Designing a nanobody against Na(+)-translocating NADH-quinone reductase subunit C

The target, from Pseudomonas Na(+)-translocating NADH-quinone reductase subunit C: MTDVHGLVAGSVPAEQFDLLLEGTDIRGVKVSAALKLHLVNGLTPKEACEQTGADRSQFSLRLKSIRIVNDRVARLVKFYAIA

The starting nanobody binder, numbered sequentially like the target: QVQLVESGGGLVQAGGSLRLSCAVSGRIPSTDDFGWFRQAPGKEREFVATIISKVGFTLYADSVKGRFTISRDTAKNMVFLQMNSLKIEDTALYYCAVLVFEDDDYPVTTKDVDYWGQGTQVTVSS

Computed backbone of the complex, before any changes:
Amino acid sequence: MTDVHGLVAGSVPAEQFDLLLEGTDIRGVKVSAALKLHLVNGLTPKEACEQTGADRSQFSLRLKSIRIVNDRVARLVKFYAIA
Amino acid sequence: QVQLVESGGGLVQAGGSLRLSCAVSGRIPSTDDFGWFRQAPGKEREFVATIISKVGFTLYADSVKGRFTISRDTAKNMVFLQMNSLKIEDTALYYCAVLVFEDDDYPVTTKDVDYWGQGTQVTVSS
Repeated sequence: MTDVHGLVAGSVPAEQFDLLLEGTDIRGVKVSAALKLHLVNGLTPKEACEQTGADRSQFSLRLKSIRIVNDRVARLVKFYAIA
Repeated sequence: QVQLVESGGGLVQAGGSLRLSCAVSGRIPSTDDFGWFRQAPGKEREFVATIISKVGFTLYADSVKGRFTISRDTAKNMVFLQMNSLKIEDTALYYCAVLVFEDDDYPVTTKDVDYWGQGTQVTVSS
């Protein structure tokens, strides 16, 4: 796992999760619910997918999408410090 | 087998609020996932909001995000839609629905609905 500061499972504020999700093209309700349970509430991927009915492979793929968006945002921060 | 009975519709001025209720009765549905759809005159039925009751996850159509809130009262077997800051374009027949998400790769559509209610009319006037 490369550096993913701010996306430790269970430590992501719900508002941060919602904003990151908006930055992706993820539209599935079950997989979105599972991602939230994992990142915001700290459930394991297995627990989150079991509770929502989300597919484990789709969960893994979409989690990478969220991490890519988060990395992009983190790299952009230096350009917004002036406004 | 599942029966969905909506109420709370009516005539309201733009900027006003309404709370729709959906009484769920009959046998327990295959899922505990609910949603609201609406159909304006001359348009197709469109998704409004959904709730995954087990985990409390909610999702909204972009057109209503920030103005509408879906909620579930499991003890009373009720689903609600709180509608604030109503606009003329919110005028529609609103349907409560039981949802089964067979294809989770696309936005929620009528294809995800297992059971429909009969609808309650919301009319927003200027």

All structures and binding outcomes here are predicted from models of the complex, not measured.

The binder's Phe101, in CDR3, rests against target Val29 and Lys30, with a backbone hydrogen bond to Lys30. Is Phe101Tyr a gain, a loss or neutral for binding?

Prediction: A gain, so this variant becomes the incumbent, the design to beat. Tyrosine touches the same residues without the hydrogen bond, so the contacts do not explain the improvement.

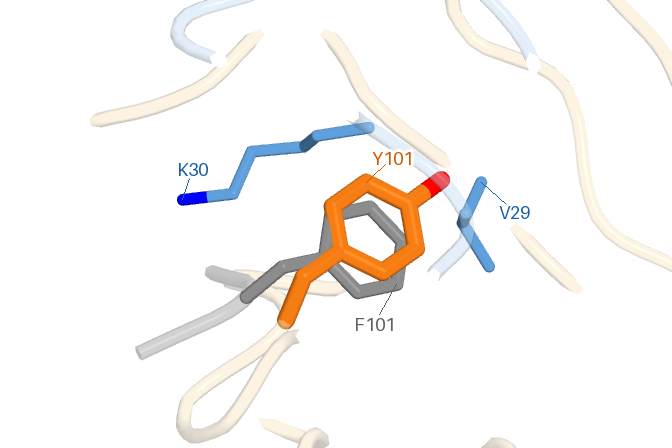
Phe101Tyr beside target Val29 and Lys30, with the old side chain gray, the new one orange and the target blue. Each close-up shows one of several predicted models, with close polar atoms joined by dashes; some don't hold up in repeat predictions, and the text doesn't count them.

Leu59, in CDR2, only grazes target Val29. True or false: Leu59Met would favor binding.

Prediction: True, and it is carried forward. Methionine settles against Val29, probably because its longer nonpolar chain reaches further.

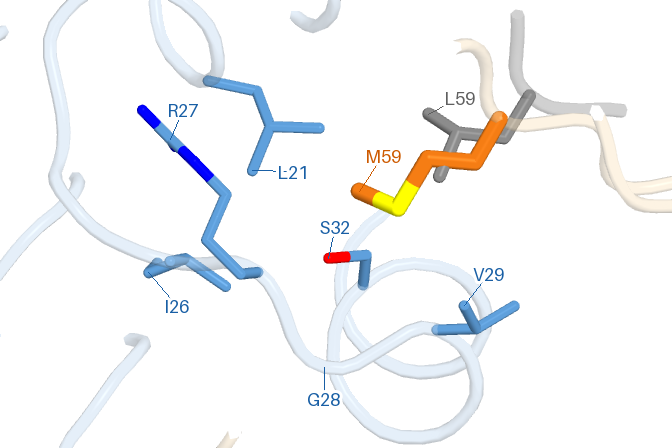
Leu59Met with target Val29 and its neighbors.

Tyr106, in CDR3, brushes target Arg27 and Gly28. What does Tyr106Glu do to binding?

Prediction: Binding becomes much weaker. Glutamate only skims Arg27, Gly28 and Val29. The binder's Asp104 shifts, trading hydrogen bonds to the target's Val29 and Lys30 backbone for new ones at Val31 and Asp55. That rearrangement may be the cost.

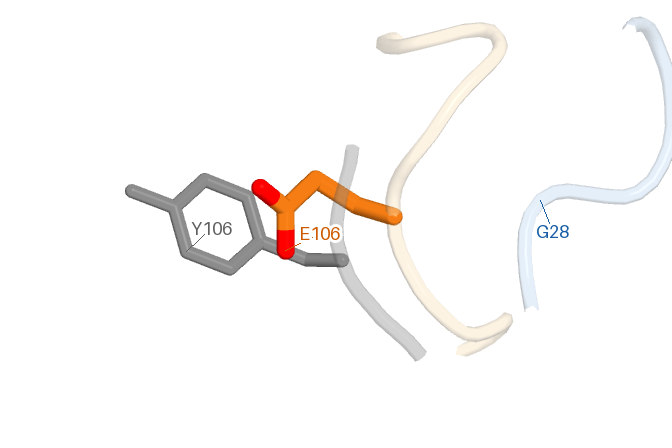
Tyr106Glu near target Gly28.

Tyr101 lies against target Val29 and Lys30. How is binding affected by Tyr101Met?

Prediction: Negatively. Methionine keeps those partners and restores the backbone hydrogen bond to Lys30, but its slender, flexible chain may fit them less snugly.

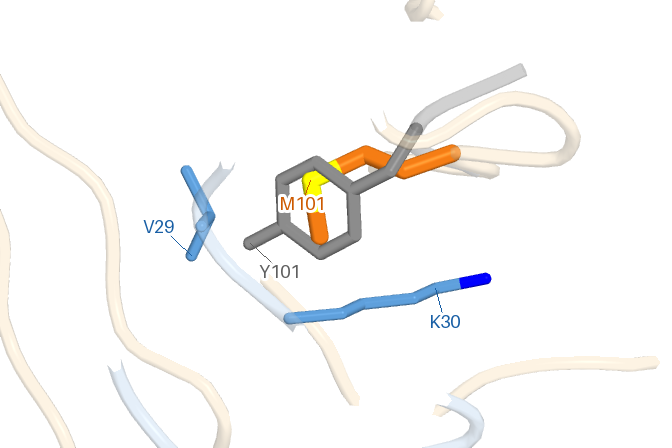
Tyr101Met beside target Val29 and Lys30.

Lys54, in CDR2, leans on target Gln51, while Asp105, in CDR3, forms a salt bridge with target Arg62. Would Lys54Ser with Asp105His bind more weakly or more strongly than the incumbent?

Prediction: More weakly. Serine hardly reaches Gln51, and histidine exchanges the bridge for contact and a hydrogen bond with target Gln58. Either substitution could be responsible.

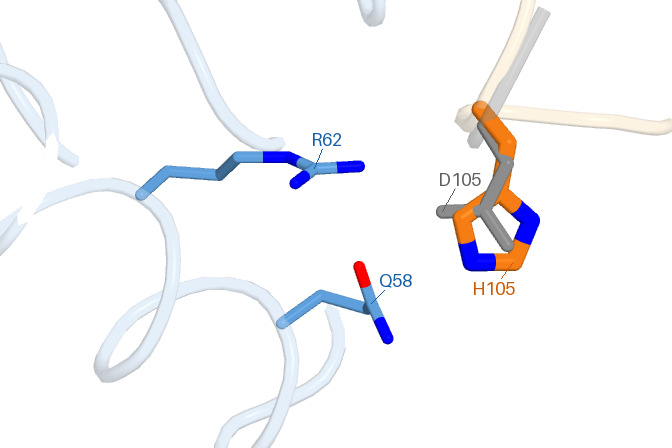
Asp105His with target Gln58 and Arg62.

In CDR2, Ile52 touches target Val29, and Phe57 spans Val29, Ser32, Ala33 and Lys36 on a target helix. Can we order Ile52Leu with Phe57Tyr without expecting to lose binding?

Prediction: Yes, binding should improve, and both join the incumbent. Leucine also reaches target Lys30, tyrosine keeps the helix contacts, and the binder's Val55 gains target Gln51 and Thr52. The loop may sit more closely, though neither substitution can be credited alone.

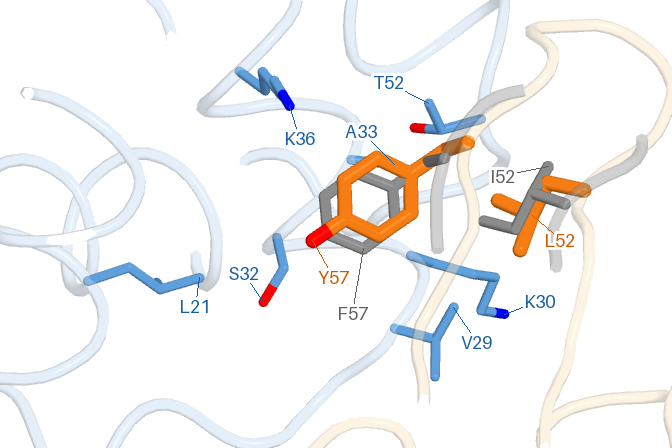
Ile52Leu and Phe57Tyr with target Val29, Lys30, Ser32, Ala33 and Lys36.

In CDR3, Tyr106 brushes target Arg27 and Gly28, Pro107 rests on Arg27, and Thr110 has no lasting target contact. Are Tyr106Glu, Pro107Trp and Thr110Val together a gain, a loss or neutral?

Prediction: A gain, and all three are kept. Glu106 now forms a salt bridge with Arg27, Trp107 lies against that arginine, and Val110 makes no lasting contact. Since Tyr106Glu alone fared badly, context seems to matter: tryptophan may help position the charges.

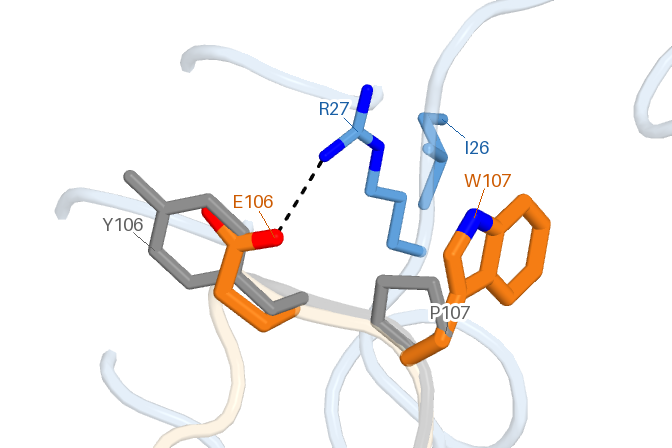
Tyr106Glu and Pro107Trp with target Ile26 and Arg27.

Tyr101 still covers target Val29 and Lys30. True or false: Tyr101Gln would favor binding.

Prediction: False; it would disfavor binding. Glutamine makes a backbone hydrogen bond to Lys30 but loses the packing, although the binder's Asp104 gains contact with target Val31. A polar amide probably suits valine and lysine's hydrocarbon stem poorly.

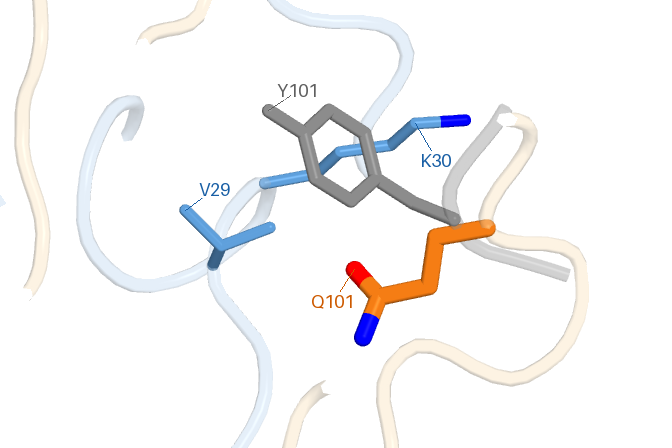
Tyr101Gln beside target Val29 and Lys30.

Val100, in CDR3, grazes target Lys30, and Asp105 pairs with target Arg62. What follows from Val100Glu with Asp105Glu?

Prediction: Binding is essentially unchanged, and the incumbent stays. Glu100 finds no stable partner. Glu105 leaves Arg62 to touch and hydrogen-bond with target Gln58, perhaps an even exchange.

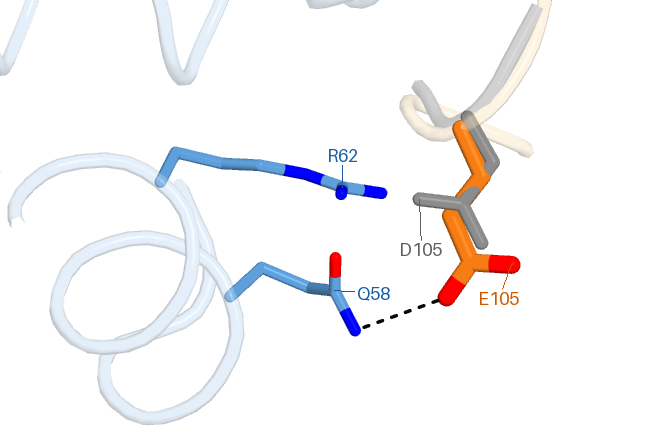
Asp105Glu with target Gln58 and Arg62.

With Asp105 bridging to target Arg62 in the incumbent, how is binding affected by Asp105Glu alone?

Prediction: Hardly at all, and it is not kept. Glutamate again turns to Gln58. The bridge therefore seems dispensable, and Val100Glu apparently added little.

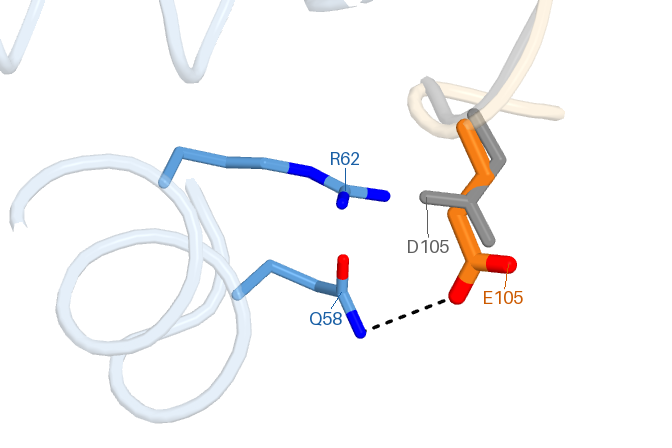
Asp105Glu, made alone, with target Gln58 and Arg62.

Asp103, in CDR3, has no consistent target contact. Would Asp103Asn bind more weakly or more strongly?

Prediction: Probably neither, so the incumbent stays. Asparagine also finds no partner, which may be why removing the charge matters little.

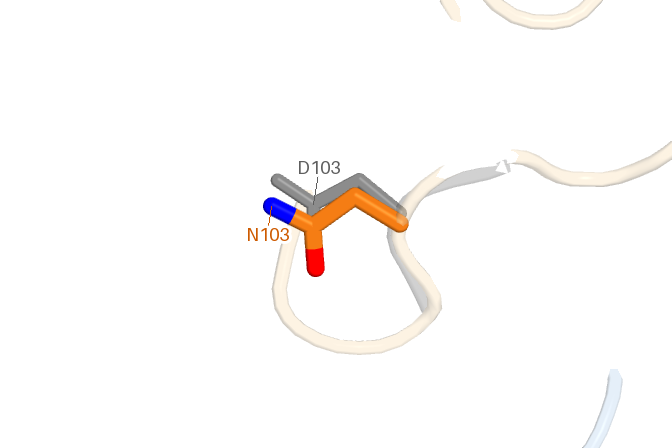
Asp103Asn, with no target residue near enough to show.

Asp104, in CDR3, nestles against target Gly28 and Lys30. Its backbone hydrogen-bonds with Gly28's, and its side chain with the backbone of Val29, Lys30 and Val31. Can we order Asp104Ser without expecting to lose binding?

Prediction: No, binding likely drops sharply. Serine merely grazes Gly28, and a regained backbone bond from Tyr101 to target Lys30 does not compensate. A carboxylate suits the exposed backbone NH groups at a helix's start, and a short, neutral hydroxyl probably cannot replace it.

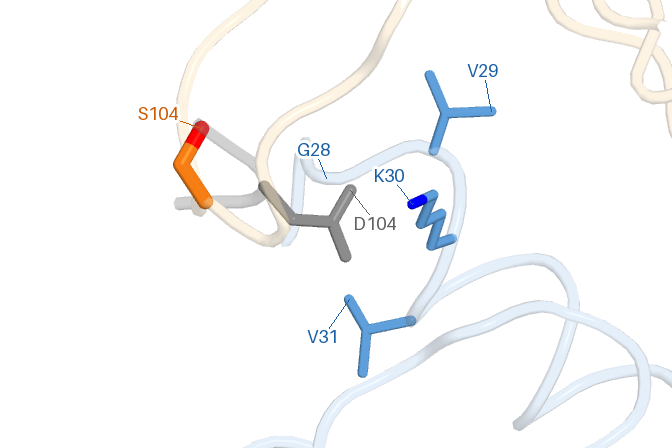
Asp104Ser with target Gly28, Val29, Lys30 and Val31.

Val55 touches target Leu37, Gln51 and Thr52, Tyr57 lies along the target's Val29 to Lys36 stretch, and Tyr101 covers Val29 and Lys30. Are Val55Ala, Tyr57Gln and Tyr101Leu together a gain, a loss or neutral?

Prediction: A large loss. The model cannot place this binder reliably, so its contacts are unknown. Shrinking several packing side chains may remove too much nonpolar surface.

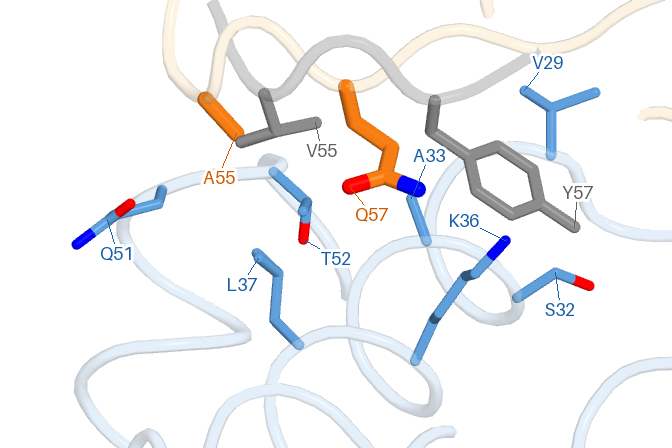
Val55Ala and Tyr57Gln with target Val29, Ser32, Ala33, Lys36, Leu37, Gln51 and Thr52.

Tyr57 meets target Val29, Ser32, Ala33 and Lys36, and Trp107 meets target Arg27. True or false: Tyr57Phe with Trp107Pro would favor binding.

Prediction: False; it would weaken binding. Both restored residues keep those partners, but Glu106 loses its bridge to Arg27. This fits a supporting role for tryptophan, though losing tyrosine's hydroxyl could also matter.

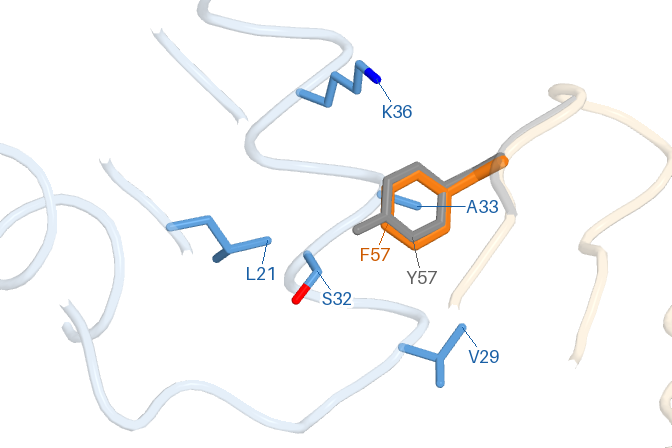
Tyr57Phe with target Leu21, Val29, Ser32, Ala33 and Lys36.

Tyr101 contacts target Val29 and Lys30, and Asp105 pairs with target Arg62. What consequence does Tyr101Leu with Asp105Glu have?

Prediction: Practically none, and neither is kept. Leucine retains both partners and adds the backbone bond to Lys30, while glutamate only skims target Arg27 and Gln58. A branched hydrophobic side chain can apparently replace the ring here, which suggests the earlier collapse owed more to Val55Ala or Tyr57Gln.

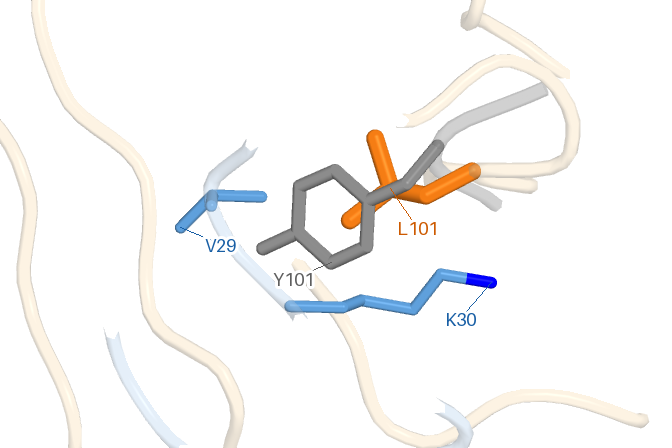
Tyr101Leu beside target Val29 and Lys30.

Asp104 hydrogen-bonds to the target backbone from Gly28 to Val31. How is binding affected by Asp104Thr?

Prediction: Very negatively. Threonine just brushes Gly28, the binder's Thr50 leaves target Val29, and Glu106 loses its bridge to Arg27. New hydrogen bonds from Tyr101, Asp103 and Asp105 do not make up the loss. As with serine, the missing carboxylate is the likely cause.

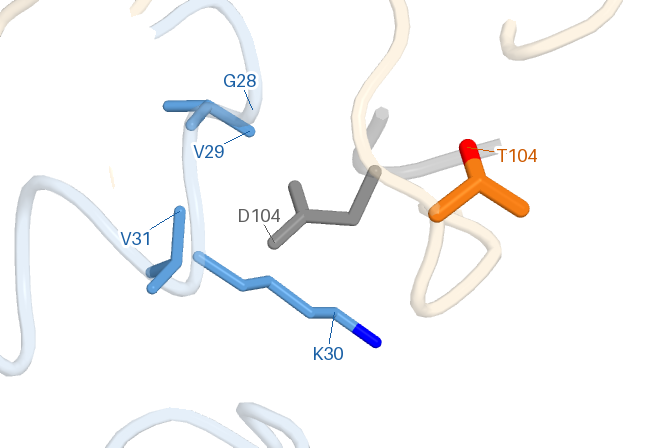
Asp104Thr with target Gly28, Val29, Lys30 and Val31.

Tyr57 lies along the target helix, Met59 touches target Val29, and Asp105 pairs with target Arg62. Would Tyr57Ala, Met59Tyr and Asp105Trp together bind more weakly or more strongly?

Prediction: Far more weakly, with no dependable placement on the target. Removing the ring at 57 may leave a gap, and the new rings may crowd the interface, but these effects cannot be separated.

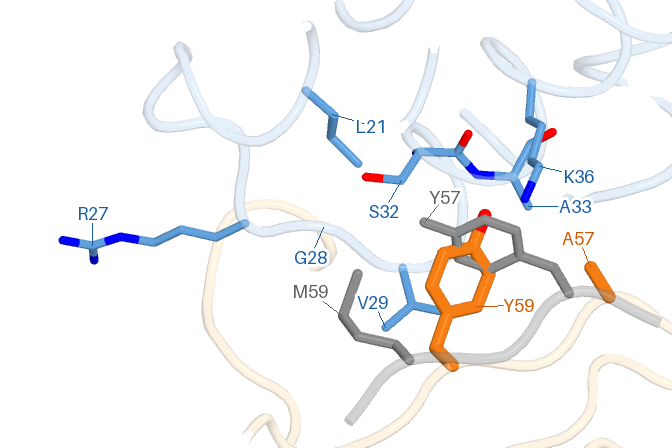
Tyr57Ala and Met59Tyr with target Val29, Ser32, Ala33, Lys36 and their neighbors.

The best design carries Ile52Leu, Phe57Tyr, Leu59Met, Phe101Tyr, Tyr106Glu, Pro107Trp and Thr110Val. It has a confidently modeled interface and is predicted to bind far better than the starting nanobody.

Its sequence: QVQLVESGGGLVQAGGSLRLSCAVSGRIPSTDDFGWFRQAPGKEREFVATILSKVGYTMYADSVKGRFTISRDTAKNMVFLQMNSLKIEDTALYYCAVLVYEDDDEWVTVKDVDYWGQGTQVTVSS

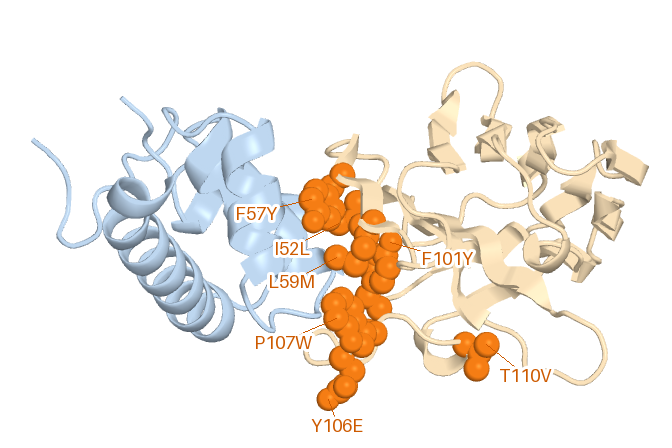
The final complex, with the target pale blue, the binder pale orange and the substituted side chains as orange spheres.

The predictions favor a binder with aspartate at 104, capping the start of the target helix at Val29 to Val31, and with close packing around target Val29 from Thr50, Leu52, Tyr57, Met59 and Tyr101. At 101 they favor tyrosine, with leucine apparently tolerated, over phenylalanine, methionine or glutamine. Val55 and Lys54 extend the interface toward target Gln51, and target Arg27 is best met by Glu106 together with Trp107. Binder positions 100, 103 and 105 accept the glutamate or asparagine substitutions tried there.

The predictions argue against serine or threonine at 104 and against Glu106 beside Pro107. They also favor keeping a ring at 57, although it was only ever removed alongside other substitutions.